# Side-chain changes in a minibinder against Cas2

A binder for this site on the bacterial CRISPR-associated endoribonuclease Cas2 faces a mixed chemical problem: it must cover nonpolar side chains on the target's strands while accommodating the charged and amide groups around them. The starting design is a 69-residue minibinder. All structures and binding effects described here are computed, and none is measured.

Target sequence: MRLIVFFDLPVVKKRDRQEYQKFRRFLINDGYNMIQFSVYSRICNGIDGVNKHIARLNNNLPPRGSVRFLQVTEKQYSEMKFLVGSQKPQEKIIKATQLSIF

Starting binder: MKYVTYKDMIEILEDMEKEAKNPEVKKAVKEAIKLTKDEQKNSGNDDPSGSVLLAVFAAISFAFRERRQ

This is the structural model for those sequences.
Amino acid sequence: MRLIVFFDLPVVKKRDRQEYQKFRRFLINDGYNMIQFSVYSRICNGIDGVNKHIARLNNNLPPRGSVRFLQVTEKQYSEMKFLVGSQKPQEKIIKATQLSIF
Amino acid sequence: MKYVTYKDMIEILEDMEKEAKNPEVKKAVKEAIKLTKDEQKNSGNDDPSGSVLLAVFAAISFAFRERRQ
Repeated sequence: MRLIVFFDLPVVKKRDRQEYQKFRRFLINDGYNMIQFSVYSRICNGIDGVNKHIARLNNNLPPRGSVRFLQVTEKQYSEMKFLVGSQKPQEKIIKATQLSIF
Repeated sequence: MKYVTYKDMIEILEDMEKEAKNPEVKKAVKEAIKLTKDEQKNSGNDDPSGSVLLAVFAAISFAFRERRQ
């Protein structure tokens, strides 16, 4: 199973940028990999693994902004990675918005 | 914690639509909502496909990137 974390953090003030980088560093050090801008994933070992990483997230939240997370199956995650490696026009991602290549 | 459902995705996207100030972001989020609702209806269950998840996360990432610029 995979935990997906995505966040919308302010970056206007210097302190905001520092907190942004601190949170990114926490995610990387806690074993997350970037899927897309501000969207990170980590493999978790069962429900105990998921709960452990959620607890660490809650203890390391930045002071401003939003942080959200979802749990996905390995099948769902594998399907996501396959689509990144090939463009499928008929599975069209919102037309104006496929701006990043993994 | 449970696995993500179409309902969970729609709730997240609707919150993002309410919070979005950039009209192009609002449009992209609305299109993601429509896509997600259409797929939910067509699939007849609550388990999103990986292709829908990717499309939704791409819209989310775009919205967050545009906010920073």

Each variant is compared with the parent, the best design up to that point. Residues belong to the binder unless assigned to the target.

## 1. Positions 4, 12 and 64

Relative to the parent, Val4 to Glu, Ile12 to Met and Phe64 to Tyr are predicted to weaken the association greatly. No reliable complex emerges. Val4 and Ile12 both rest against target Leu70, while Phe64 covers target Phe6, Phe7, Asp8 and Ser38. A carboxylate beside Leu70 may be costly, but no change is isolated.

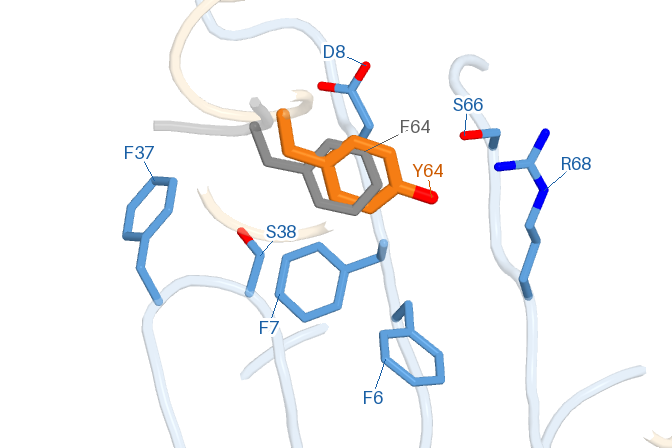
Phe64 to Tyr near target Phe6, Phe7 and Asp8, with the old side chain gray, the new one orange and target residues blue. Only one of the repeated predictions is pictured each time, with dashes for its possible hydrogen bonds; the text follows the consensus of the predictions, so the two can differ.

## 2. Positions 32, 54 and 59

Under Ala32 to Gly, Leu54 to Ile and Ala59 to Pro, predicted binding is worse. The binder's placement becomes uncertain. Only Leu54 has steady contacts in the parent, with target Leu83 and Val84. Glycine and proline may destabilize the second and third helices.

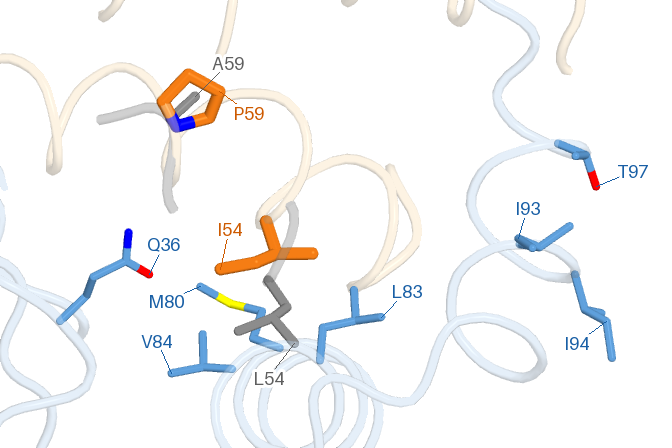
Leu54 to Ile and Ala59 to Pro, with target Gln36, Met80, Leu83 and Val84.

## 3. Positions 2, 32 and 55

Should the binder carry Lys2 to Leu, Ala32 to Met and Ala55 to Ile, its predicted affinity falls sharply. No dependable pose is found. Lys2 and Ala55 merely graze the target and Ala32 has no steady contact, so the parent's contacts do not explain the loss.

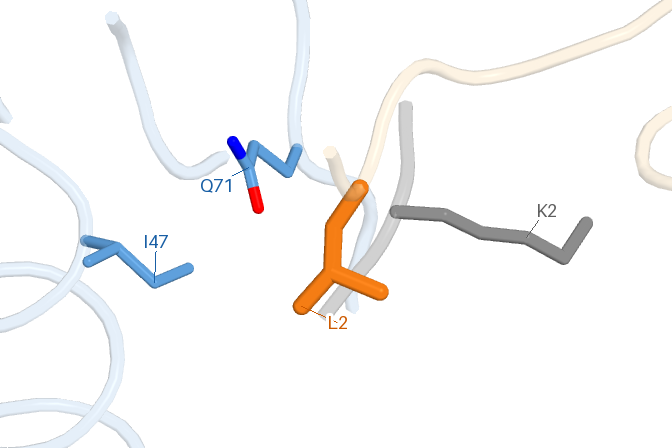
Lys2 to Leu, with target Ile47 and Gln71.

## 4. Position 48

Pro48 to Gly is predicted to weaken the association greatly, leaving the pose unresolved. The backbone of this loop residue hydrogen-bonds to target Gln76. Glycine could make the same bond, so proline's rigidity may be what matters.

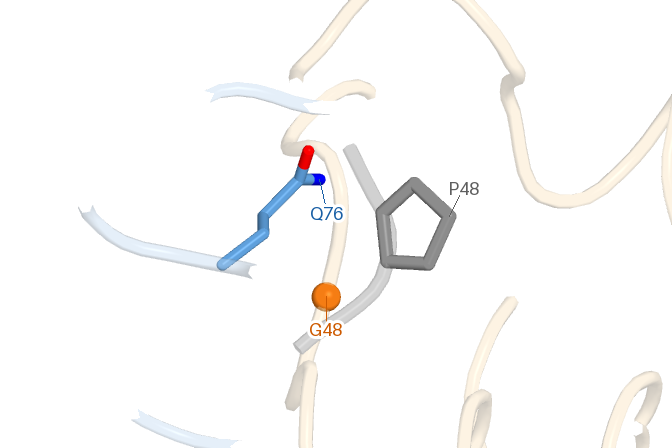
Pro48 to Gly, laid onto the parent's pose, with target Gln76.

## 5. Position 67

Under Arg67 to Glu, modelled binding is better, and this variant becomes the parent. Arg67, in the third helix, forms a salt bridge with target Asp8, whereas Glu67 has no steady contact. Arg68 also loses target Tyr20, but Gln69 gains backbone hydrogen bonds with target Val11 and Val12. Releasing the salt bridge may let the tail settle into a more favorable backbone pairing.

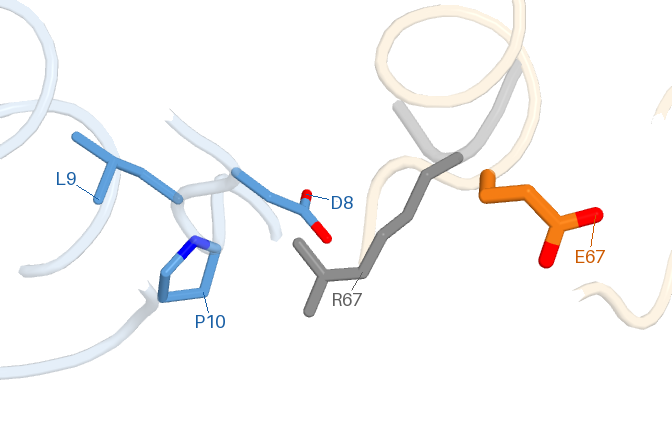
Arg67 to Glu, with target Asp8, Leu9 and Pro10.

## 6. Position 1

Should the binder carry Met1 to Asn, its expected affinity drops steeply. No credible pose remains. Met1 lies against target Leu3, Phe69, Leu70 and Gln71, a largely nonpolar patch that a short amide probably covers poorly.

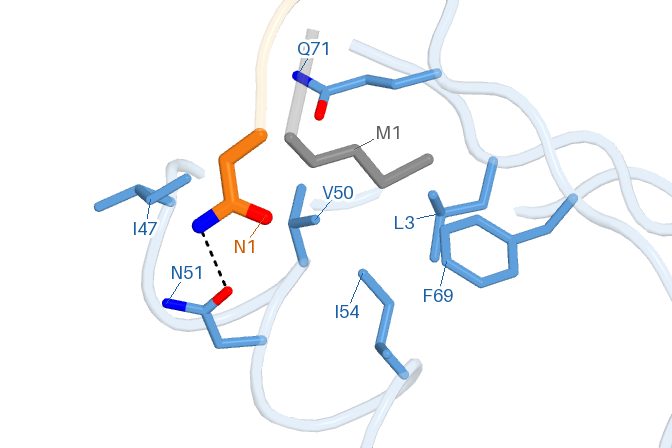
Met1 to Asn, with target Leu3, Phe69 and Gln71.

## 7. Positions 12, 55 and 57

Relative to the parent, Ile12 to Asn, Ala55 to Glu and Phe57 to Tyr give a much weaker predicted association. The complex cannot be placed reliably. Phe57 sits among target Ile4, Phe6, Val39, Leu70 and Met80, and Ile12 shares Phe6 and Leu70. Burying polar groups here is plausibly costly, although the changes cannot be separated.

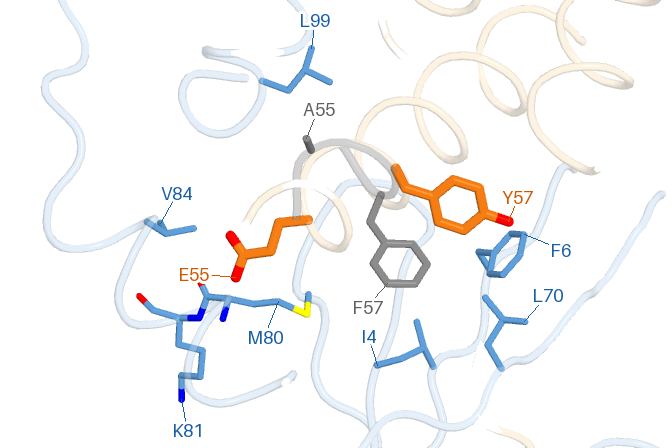
Ala55 to Glu and Phe57 to Tyr, laid onto the parent's pose, with target Ile4, Phe6, Leu70, Met80 and Leu99.

## 8. Position 59

Under Ala59 to Asn, computed binding is far worse, with no trustworthy pose. Ala59 only brushes target Leu99, which explains little. Asparagine's lower helix propensity may unsettle the third helix.

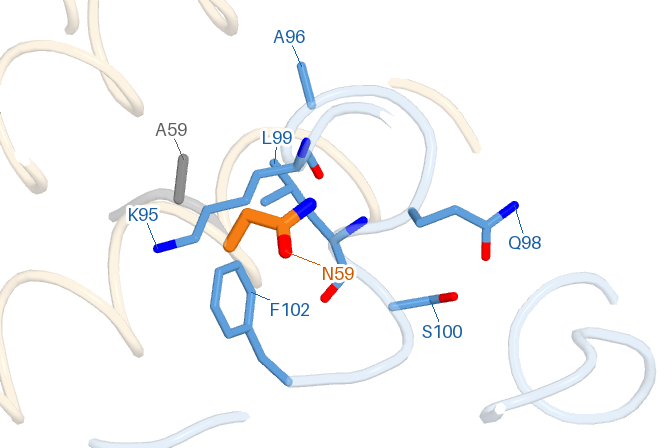
Ala59 to Asn, laid onto the parent's pose, with target Gln98, Leu99 and Ser100.

## 9. Positions 24, 35 and 59

With Glu24 to Met, Leu35 to Phe and Ala59 to Ser, predicted affinity falls sharply. The pose is again uncertain. The first two positions, in the second helix, lack steady target contacts, so the cause may lie within the binder's fold.

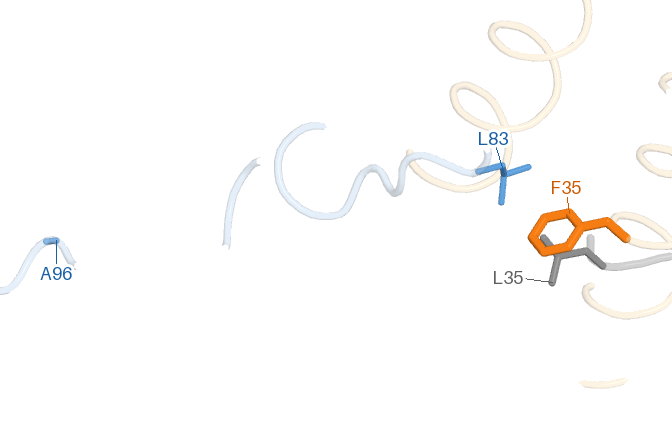
Leu35 to Phe, with target Leu83 and Ala96.

## 10. Positions 1, 12 and 31

Met1 to Asn, Ile12 to Leu and Glu31 to Lys are predicted to weaken the association greatly. No reliable complex emerges. Asn1 alone has a similar effect, so little is learned about leucine beside target Phe6 and Leu70, or about position 31, which lacks steady contacts.

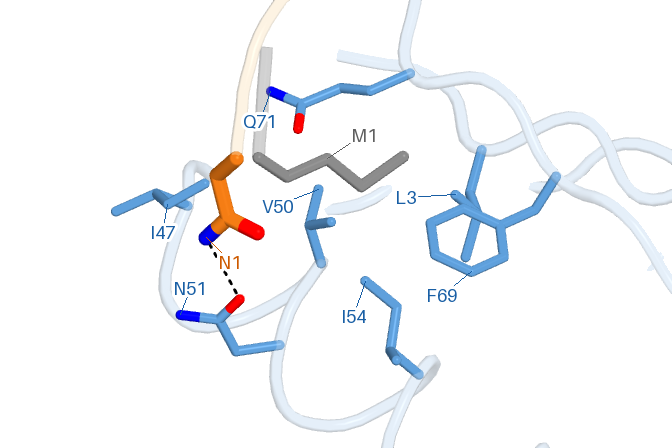
Met1 to Asn, with target Leu3, Val50 and Phe69.

## 11. Positions 1, 57 and 68

Under Met1 to Asn, Phe57 to Leu and Arg68 to Asn, modelled binding is far worse. The binder has no dependable placement. Leucine may underfill the hydrophobic site of Phe57, and asparagine has less reach than Arg68 toward target Val11 and Phe37, but Asn1 could account for the result.

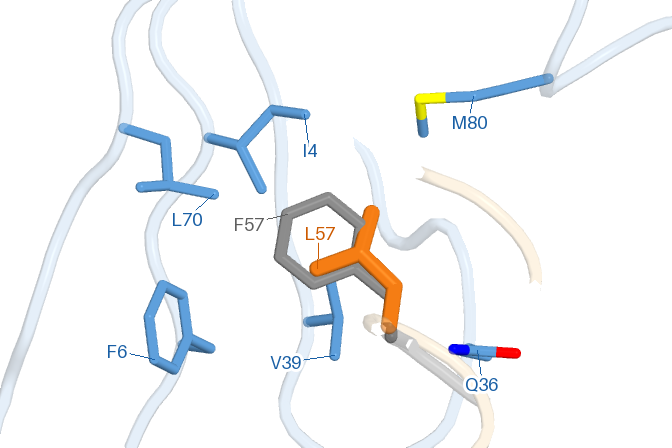
Phe57 to Leu, with target Ile4, Phe6, Val39, Leu70 and Met80.

## 12. Position 64

Should the binder carry Phe64 to Met, its predicted affinity falls steeply. Met64 retains target Phe6, Phe7 and Phe37 but exchanges Asp8 for Ser38, and Phe57 loses target Phe6. A flat ring probably fits this aromatic surface better than a flexible chain.

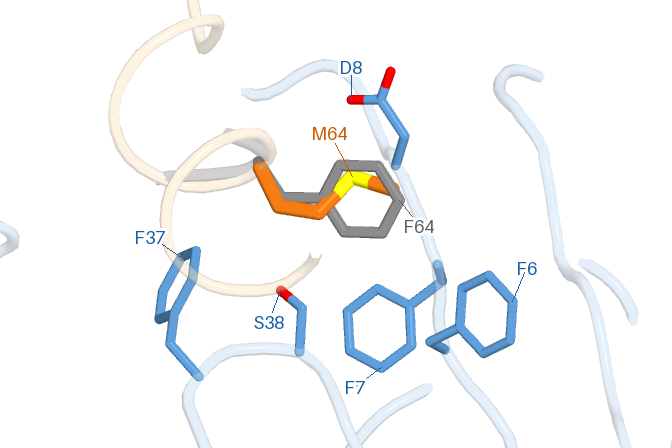
Phe64 to Met, with target Phe6, Phe7, Asp8, Phe37 and Ser38.

## 13. Positions 16, 53 and 68

Relative to the parent, Met16 to Phe, Leu53 to Ile and Arg68 to Asn greatly weaken the computed association. Position 16 still lacks steady contacts, and Ile53 retains target Gln76 and Met80. Asn68 trades target Val11 and Phe37 for a hydrogen bond to Asp8. The pose shifts, separating Ile12 from target Leu70, Phe64 from target Phe6 and Gln69 from target Val11, which may together explain the loss.

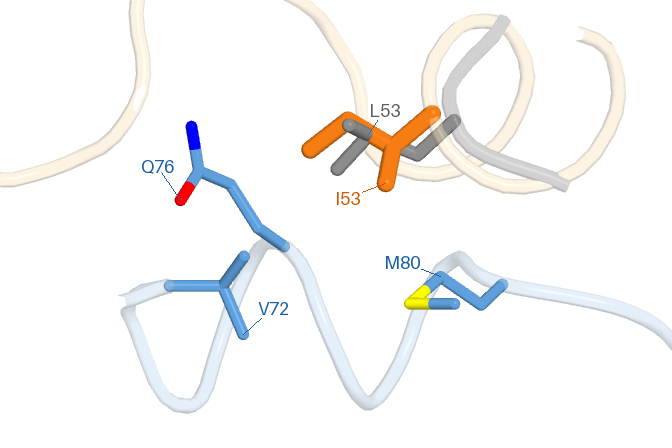
Leu53 to Ile, with target Val72, Gln76 and Met80.

## 14. Positions 1, 3 and 68

Under Met1 to Asn, Tyr3 to Pro and Arg68 to Gln, predicted binding is worse. Asn1 leaves the methionine's patch, touching target Val50 and hydrogen-bonding to Asn51. Pro3 keeps target Thr73 and gains the target's Met1, but loses Gln71 and Val72. Gln68 preserves the arginine's contacts, yet Gln69 loses its backbone pairing. Both ends of the binder thus appear less well anchored.

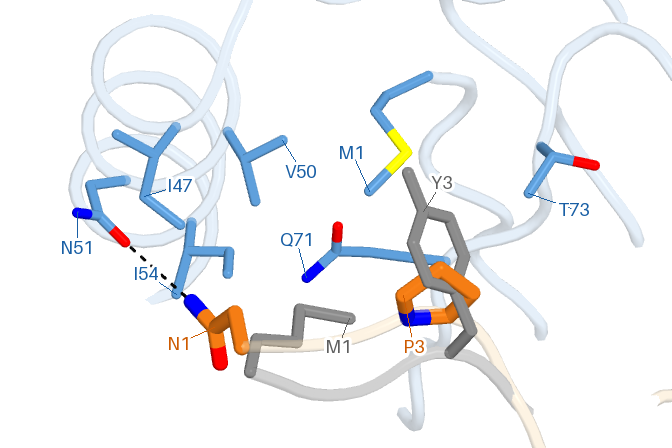
Met1 to Asn and Tyr3 to Pro, with target Met1, Val50, Asn51, Gln71 and Thr73.

## 15. Positions 15, 54 and 64

With Asp15 to Glu, Leu54 to Gln and Phe64 to Tyr, expected affinity rises, and all three changes pass to the new parent. Asp15 scarcely reaches target Arg68, whereas the longer Glu15 forms a salt bridge with it. Position 54 moves from target Leu83 and Val84 to Met80. Tyr64 keeps target Phe6, Phe7 and Asp8 but loses Phe37, and Phe57 loses target Val39. The salt bridge may contribute, though no change is isolated. Tyr64, also present in variant 1, is evidently tolerated here.

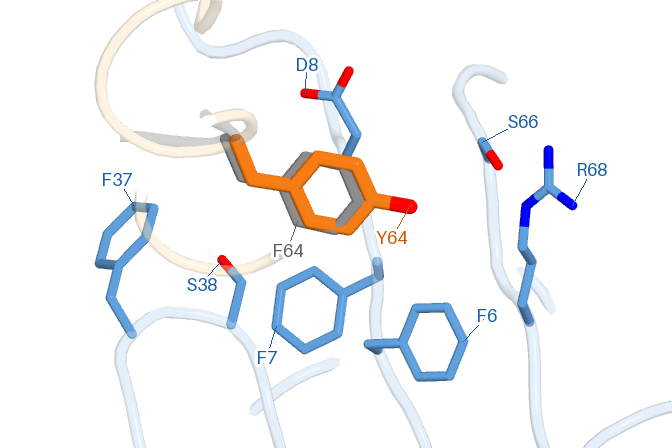
Phe64 to Tyr, with target Phe6, Phe7, Asp8 and Phe37.

## 16. Position 12

Ile12 to Asp is predicted to weaken the association greatly, with no credible pose. From the first helix, Ile12 contacts target Phe6, Arg68 and Leu70. Despite the nearby arginine, a carboxylate probably cannot repay the cost of shedding water against this nonpolar surface.

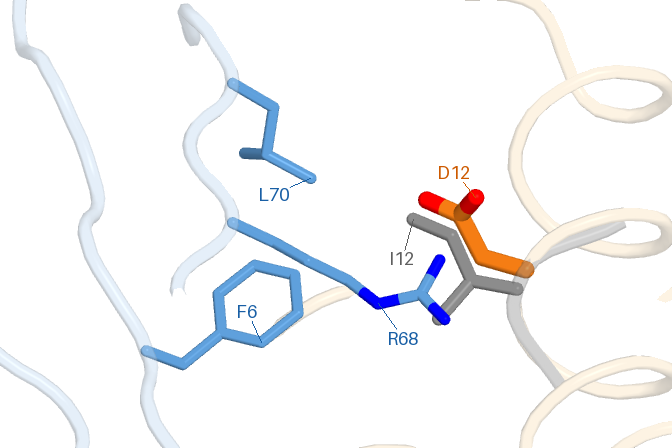
Ile12 to Asp, laid onto the parent's pose, with target Phe6, Arg68 and Leu70.

## 17. Positions 2, 47 and 58

Under Lys2 to Gly, Asp47 to Glu and Ala58 to Ser, modelled binding is better, and the changes are kept. Position 2 still only grazes target Gln71, and Glu47 gives up the aspartate's hydrogen bond to target Gln76. Ser58 retains a backbone hydrogen bond to target Gln36 and adds one through its hydroxyl. Met9 gains target Leu70, and Phe57 recovers target Val39. These gains may outweigh the lost bond, but the credit cannot be divided.

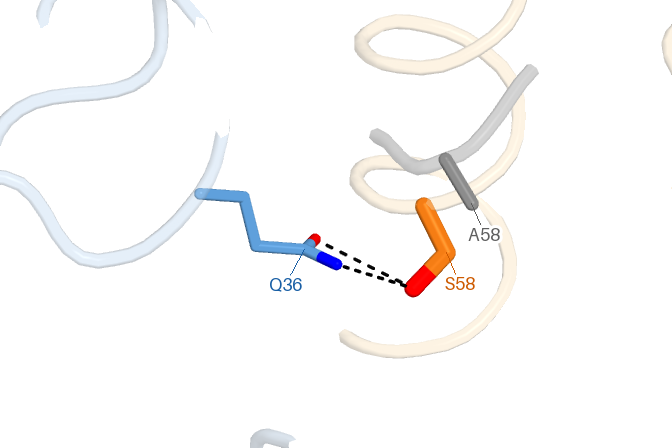
Ala58 to Ser, with target Gln36.

## What the target asks of a binder

Variant 17 is the best design overall, with a confidently modelled interface and much stronger predicted binding than the start. It combines the changes of variants 5, 15 and 17.

Final binder: MGYVTYKDMIEILEEMEKEAKNPEVKKAVKEAIKLTKDEQKNSGNDEPSGSVLQAVFSAISFAYREERQ

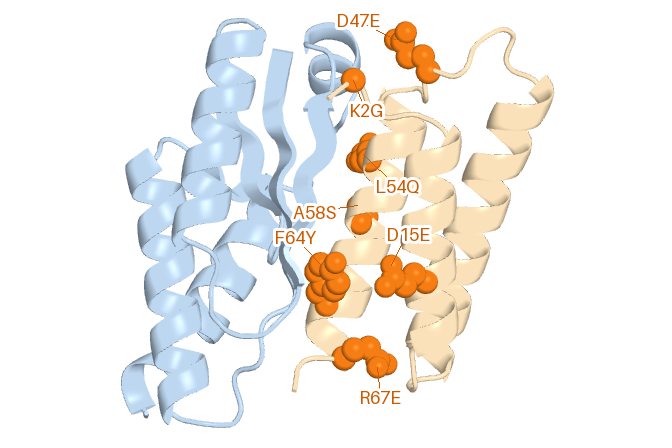
The final complex, with the target pale blue, the binder pale orange and side chains that differ from the start as orange spheres.

The predictions favor a hydrophobic center, with Val4, Met9, Ile12, Phe57 and Ile60 covering the surface around target Phe6 and Leu70, Leu53 against target Met80, and an aromatic ring at position 64. Around it they favor well-placed polar groups: Glu15 toward target Arg68, Gln54 toward the backbone of target Lys81 and Ser58 toward target Gln36, although each arrived with other changes. Backbone pairing holds both ends, Val4 with target Gln71 and Gln69 with target Val11 and Val12, the latter appearing when glutamate replaces Arg67.

The single changes argue against a carboxylate at position 12, methionine at 64, glycine at 48 and asparagine at 59. They also disfavor asparagine at position 1, although Met1 is not among the final design's main contacts.